Nanobody changes against a Bacillaceae thermonuclease family protein

A glutamate on one of the target's helices, met by tryptophan and threonine side chains of the starting nanobody, marked the site on this thermonuclease family protein from Bacillaceae. Around it lay more acidic residues, a phenylalanine and a largely nonpolar loop. Every structure and every effect on binding below came from computation, not experiment.

Target sequence: MFSLLDVNKFSVKVTDVIDGDTFVGDINIFPFNITLVNQHFRVFGVDTPERNEEGYHEATEFTAHHIEGKELTVKIIEKDAFGRWLTTVMLDENVTLNDLLLREGLAVNWSKGHGKAKKKVEV

Starting nanobody: EVQLLESGGGEVQPGGSLRLSCAASGFTVSDNRMSWYRQAPGKQREWVSTILRTGFPTYAESVKGRFTISRDNAKNTLYLQMSSLRAEDTAVYYCAKLKGPGGFGRFGSDYHYWGQGTLVTVKP

Backbone model:
């Protein structure tokens, strides 16, 4: 159940899945009945394989299975340097796409700007 | 020690079916992401299908709808049921235990565990 005071939560109709951590959709700005179309989204805190890397298809198919063509709630954190909305993608009351990608071993943890090696995530 | 032994390959007519098996030892199949890959003569090894630890199956677009990945936890064995086979499916098929996300490239160890392969030939 989402509170009416949760100003960083938005309804998004997912129209295209680019890869495991990147998708396109339309944001509905509820109070004003405004739709921002063709917006690009990045799943916060995770990094999935790129198109020419092993695991790309597994992660992309998994993400598409969960979100493609669906209307779902996202928590928008900020816009990144590439113009994408950094988001937590809500699948159920206590389930996020962000966590599922990590649990399935389809993604590694990602953090901006640290420069230190990260440990591999194995589940 | 991790070991993977593929079987079930052979010759088949176009439109036919085969079931490949991968008997595993040294680890539990259901605790791991398991994959099938194939390599046609003169080509690079290509991904065919992965079953996730939860049992969620994924498929390359070229085989979706024709191939089914599954496992039998009691036998510690991975399967690939192939149907509607085509000449382009001719390849050596490899079972793999995946160690990390993606495997190769920026995420991965270059060292998945591989079996020796089983040859599937679809006659013209």
């Amino acid at each position: 159940m989402f509170s009416l005071l949760d100003v960083n939560k938005f309804s998004v109709k997912v129209t295209d899945v680019i890869d495991g951590d990147t998708f396109v959709g339309d944001i509905n700005i509820f109070p004003f009945n405004i739709t921002l179309v063709n917006q690009h989204f990045r799943v916060f805190g995770v990094d999935t394989p790129e198109r020419n890397e092993e695991g790309y298809h597994e992660a992309t198919e998994f993400t598409a299975h969960h979100i493609e063509g669906k209307e779902l709630t996202v928590k928008i954190i900020e816009k990144d340097a590439f113009g994408r909305w950094l988001t937590t993608v809500m699948l159920d009351e206590n389930v996020t796409l962000n966590d599922l990608l990590l649990r399935e071993g389809l993604a590694v943890n990602w953090s901006k700007g640290h420069g230190k090696a990260k440990k591999k995530v194995e589940v | 020690e991790v070991q993977l032994l593929e079987s079930g390959g052979g010759e088949v007519q176009p439109g036919g079916s085969l079931r490949l098996s991968c008997a595993a030892s040294g680890f539990t199949v259901s605790d791991n992401r398991m994959s099938w890959y194939r390599q046609a003569p003169g080509k690079q090894r290509e991904w065919v299908s992965t079953i996730l630890r939860t049992g969620f199956p994924t498929y390359a677009e070229s085989v979706k709808g024709r191939f089914t990945i599954s496992r039998d936890n009691a036998k510690n064995t991975l399967y690939l049921q192939m149907s509607s086979l085509r000449a382009e499916d001719t390849a050596v098929y490899y079972c793999a235990k995946l160690k990390g996300p993606g495997g190769f490239g920026r995420f991965g160890s270059d060292y998945h565990y591989w079996g020796q392969g089983t040859l599937v030939t679809v006659k013209p």

Residues are numbered sequentially along each chain, not by an antibody scheme. Each round changed the baseline, meaning the best binder up to then.

Round 1. P101L replaced a CDR3 proline that rested on target loop residues L106, A107 and V108. Introduced into the binder, it compromised predicted affinity and was dropped. No reliable binding pose emerged, so the cause was unclear; in this background, the proline may have helped shape CDR3.

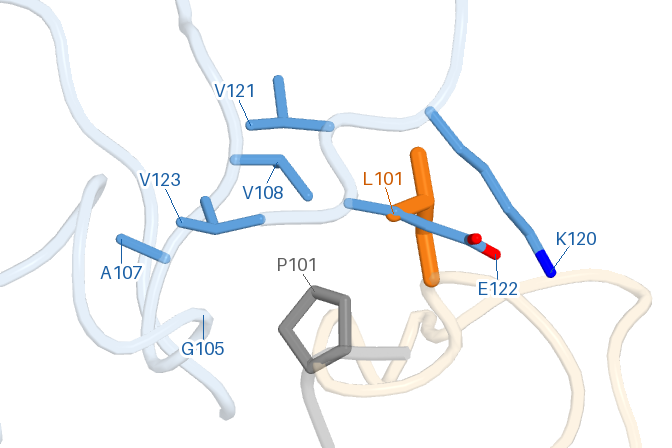
P101L laid onto the baseline pose, with the old side chain gray, the new one orange and target residues, including G105, A107 and V108, blue. In every panel, a dashed line is a polar contact in that particular model; the text goes by what most predictions agree on, which may be fewer bonds.

Round 2. L52P changed a CDR2 leucine nestled against target F62, E104 and L106. The variant was predicted to bind worse and was set aside. It could not be placed with confidence. Proline probably covered this largely nonpolar patch poorly and may have distorted the backbone.

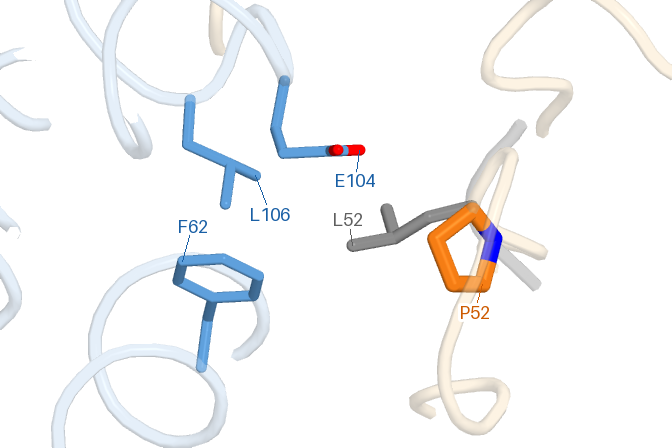
L52P beside target F62, E104 and L106.

Round 3. T58N+G102K altered a CDR2 threonine lying against target E58 and E61, and a CDR3 glycine with no consistent contact. The pair seemed to hurt modelled binding and was discarded. The pose was uncertain. Losing either threonine's fit or glycine's flexibility could have been responsible.

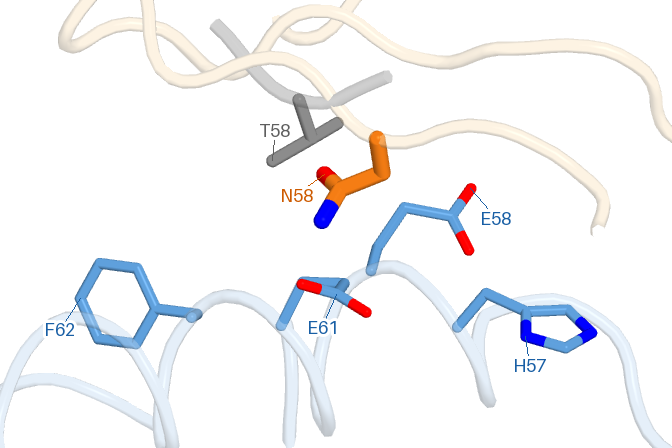
T58N beside target H57, E58, E61 and F62.

Round 4. F56W enlarged the CDR2 ring that leaned on target F62 and H65. Computed affinity fell, so phenylalanine stayed. No dependable pose was found; the bulkier indole perhaps fitted poorly against this helix.

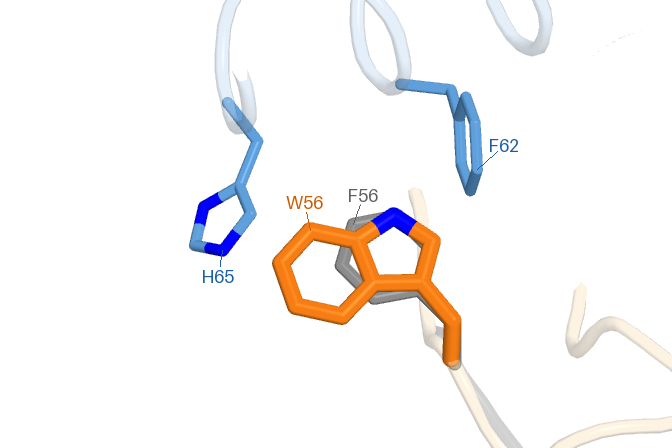
F56W beside target F62 and H65.

Round 5. R53N shortened a CDR2 residue that hydrogen-bonded to the backbone of target R103. The variant was expected to bind worse and was not kept. Its placement was unresolved. Asparagine may have given up that bond without offering anything in return.

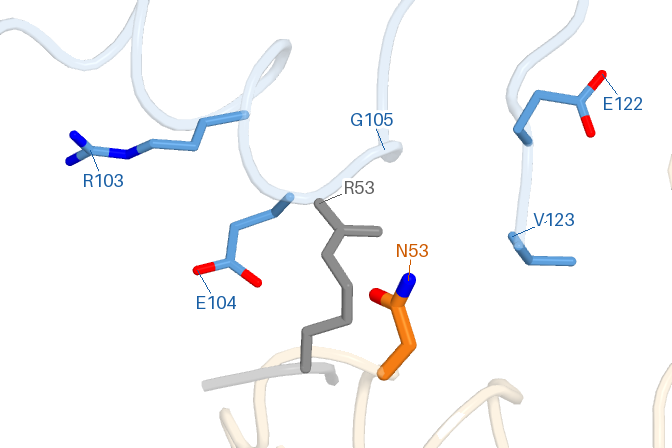
R53N near target R103, E104 and G105.

Round 6. T54S removed a methyl group from a CDR2 threonine that pressed against target E104 and hydrogen-bonded to it. The change seemed to help predicted binding and entered the baseline. Serine kept the bond without the packing, suggesting that a small hydroxyl side chain sufficed. Elsewhere, binder R106 lost its bond to the backbone of target T48, and binder F107 left target V108, so the contacts alone did not explain the gain.

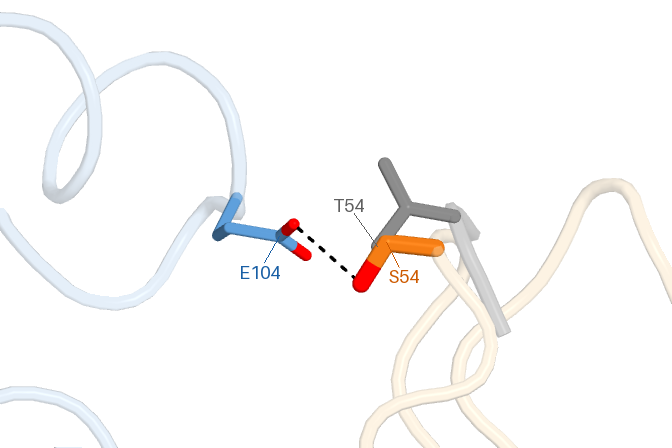
T54S beside target E104.

Round 7. R53P replaced the CDR2 arginine bonded to the backbone of target R103. It gave a greatly improved predicted affinity and joined T54S in the baseline. Proline gave up that bond and settled against target E104. Binder R33 gained a salt bridge to target E58, binder R106 regained its bond to target T48, and binder F107 packed against target D47. Since asparagine had fared worse here, the benefit probably came from proline's ring bracing the turn, rather than from removing arginine.

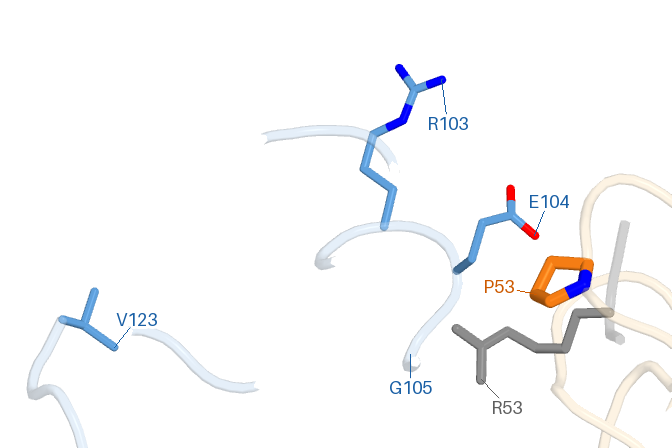
R53P near target R103, E104 and G105.

Round 8. L52Y+S54K changed the CDR2 leucine on target F62, E104 and L106, and the serine that held target E104 through side-chain and backbone hydrogen bonds. The variant bound worse in the prediction and was dropped. In a different pose, tyrosine touched the same residues as leucine, while lysine found no lasting partner. Tyrosine's bulk or the lost bonds could have accounted for the decline.

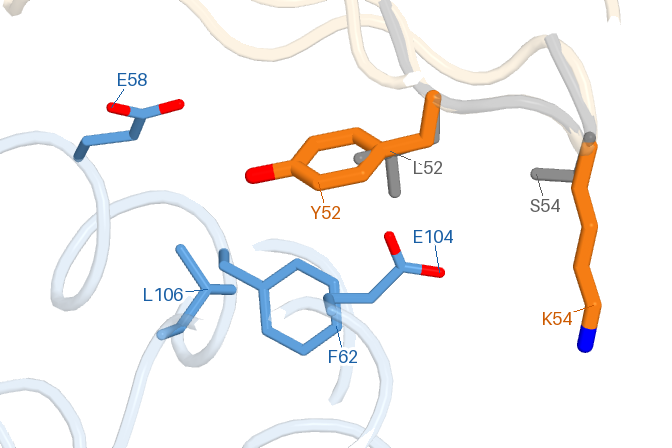
L52Y+S54K near target E58, F62, E104 and L106, with the old binder laid onto the new pose.

Round 9. T58R put a positive charge where the CDR2 threonine met target E58 and E61. The change seemed to hurt computed binding badly and was rejected. No convincing pose remained. Although its charge complemented the glutamates, arginine was probably too long for this close approach to the helix.

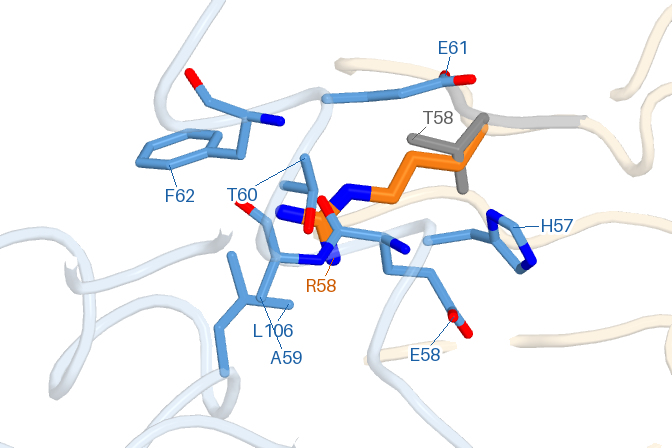
T58R laid onto the baseline pose, near target H57, E58, E61 and F62.

Round 10. S35I+S54R replaced a CDR1 serine that grazed target E58 and the CDR2 serine bonded to target E104. Predicted affinity was severely compromised, and the baseline stood. Isoleucine made no steady contact, while arginine lay against target E104 and R103, close to the latter's like charge. As the pose shifted, binder F104 reached target P49, L106 and A107, but binder R33 lost target E58 and G105, and binder P53 left target E104. Repulsion and lost hydrogen bonds were plausible causes, though neither change was tested alone.

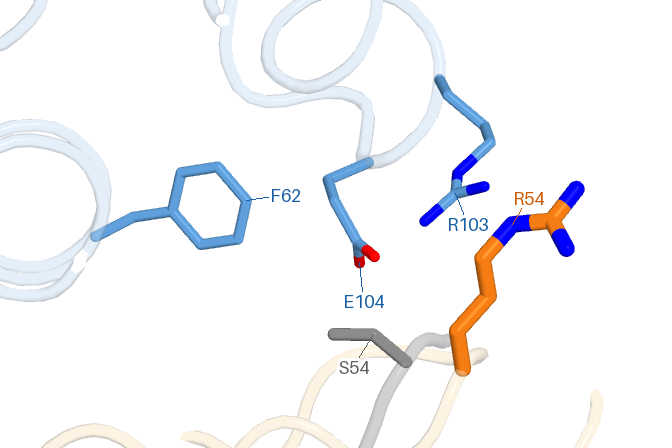
S54R beside target F62, R103 and E104.

Round 11. P101Q replaced the CDR3 proline, which by then touched target P49 as well as L106, A107 and V108. The variant was predicted to bind about equally and was not adopted. Glutamine only brushed target R103 in a shifted pose, and salt bridges from binder R33 and R106 to target E58 and E53, respectively, disappeared. The contacts did not explain why these losses were tolerated.

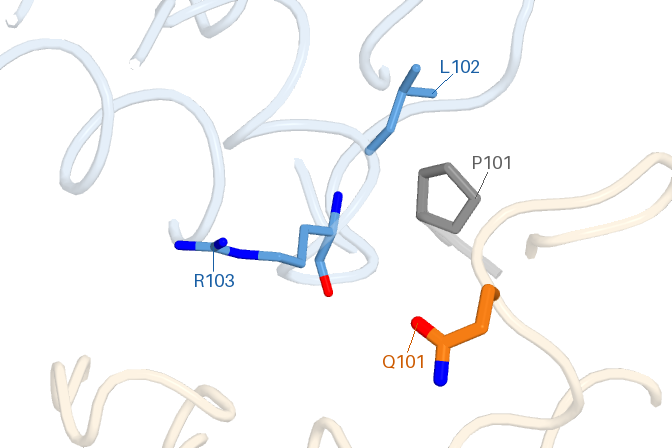
P101Q near target L102 and R103, with the old binder laid onto the new pose.

Round 12. P57I+P101L exchanged a CDR2 proline with no regular target contact and the CDR3 proline on target P49, L106, A107 and V108. The pair seemed to help modelled binding, and both changes were carried forward. Isoleucine also made no regular contact, while leucine lay on target A107 and V108. The pose shifted, bringing binder L98 onto target G105; binder R33 lost its bridge to target E58, and binder R106 lost contacts with target T48 and E53. P101L alone had fared worse in round 1, so its effect probably depended on P57I or the earlier CDR2 changes.

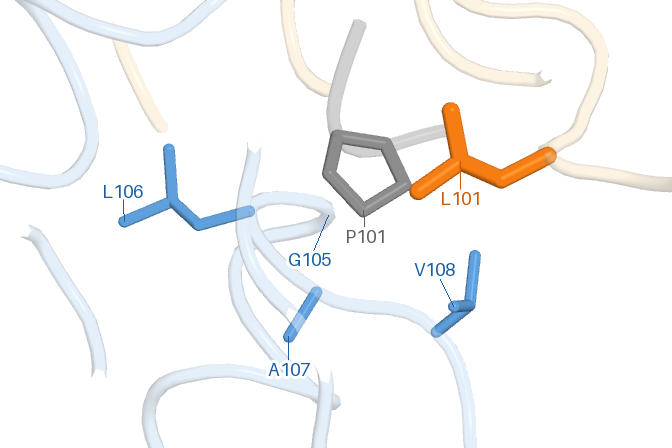
P101L near target G105, L106, A107 and V108, with the old binder laid onto the new pose.

Round 13. H112F replaced a CDR3 histidine hydrogen-bonded to target E54. Computed affinity was roughly conserved, and the baseline kept histidine. Phenylalanine rested against the same glutamate, suggesting that the bond contributed little or that ring packing made up for it.

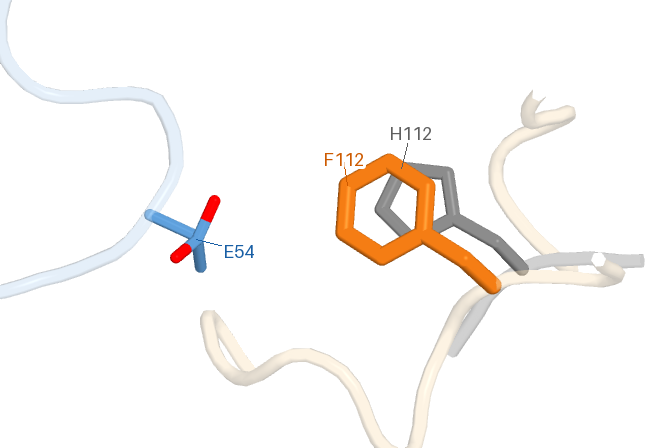
H112F beside target E54.

Round 14. T58D put a negative charge in place of the CDR2 threonine against target E58 and E61. The variant was expected to bind far worse and was discarded. It had no trustworthy pose. Repulsion from the glutamates was likely, but arginine's similar result suggested that threonine's compact, neutral, branched shape also mattered.

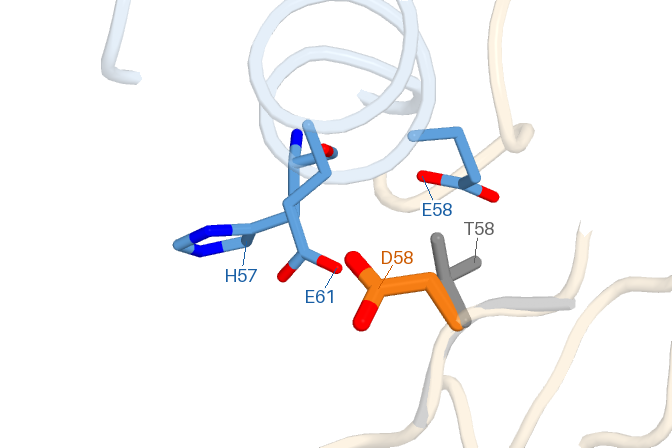
T58D laid onto the baseline pose, near target H57, E58 and E61.

Round 15. F56V+R106E removed the CDR2 ring lying on target E61, F62 and H65, and reversed the charge of a CDR3 arginine that by then only skimmed target V108. The pair seemed to hurt predicted binding severely and was dropped. The binder could not be positioned reliably. Valine may have been too small to cover the helix, or glutamate unwelcome near an acidic site; the effects were not separated.

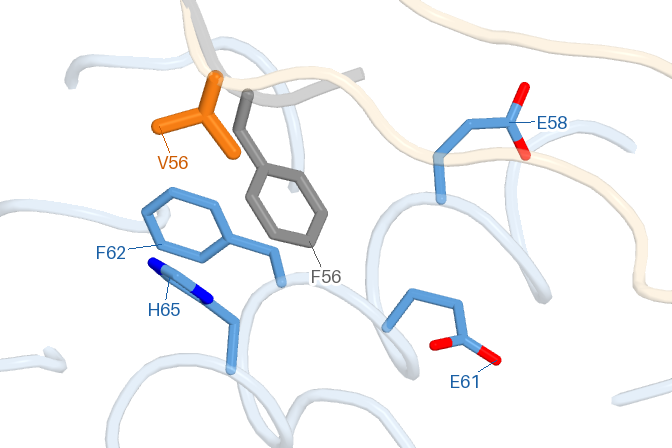
F56V near target E58, E61, F62 and H65.

The best design was the round 12 baseline, R53P+T54S+P57I+P101L. It was predicted to bind far better than the starting nanobody, with a confidently modelled interface.

Final sequence: EVQLLESGGGEVQPGGSLRLSCAASGFTVSDNRMSWYRQAPGKQREWVSTILPSGFITYAESVKGRFTISRDNAKNTLYLQMSSLRAEDTAVYYCAKLKGLGGFGRFGSDYHYWGQGTLVTVKP

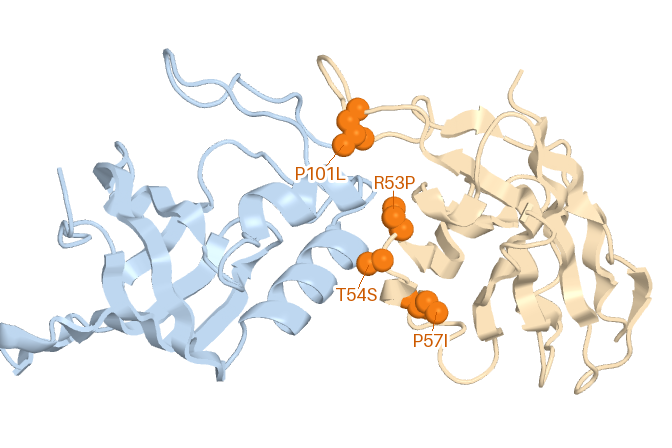
The final complex, with the target pale blue, the binder pale orange and the side chains of R53P+T54S+P57I+P101L as orange spheres.

Overall, the predictions favored a closely fitted CDR2 on the binder: leucine at 52 against target F62 and L106, proline at 53 and a small hydrogen-bonding serine at 54 against target E104, phenylalanine at 56 on target F62 and H65, and threonine at 58 against target E58 and E61. In CDR3, nonpolar L98, L101 and F107 covered the target's loops, although leucine at 101 was favored only alongside P57I and the earlier changes. Binder position 112 accepted either histidine or phenylalanine. Binder R33 and Y37 made polar contacts with target E54, as did binder W47 and T50 with target E58, but these were never varied.

The predictions disfavored either charge at binder position 58, proline at 52, asparagine at 53 and tryptophan at 56. Paired changes also cast doubt on tyrosine at 52, long basic residues at 54 and valine at 56. Acidic as the site was, no variant that added positive charge was predicted to bind better, and close fit appeared to count for more.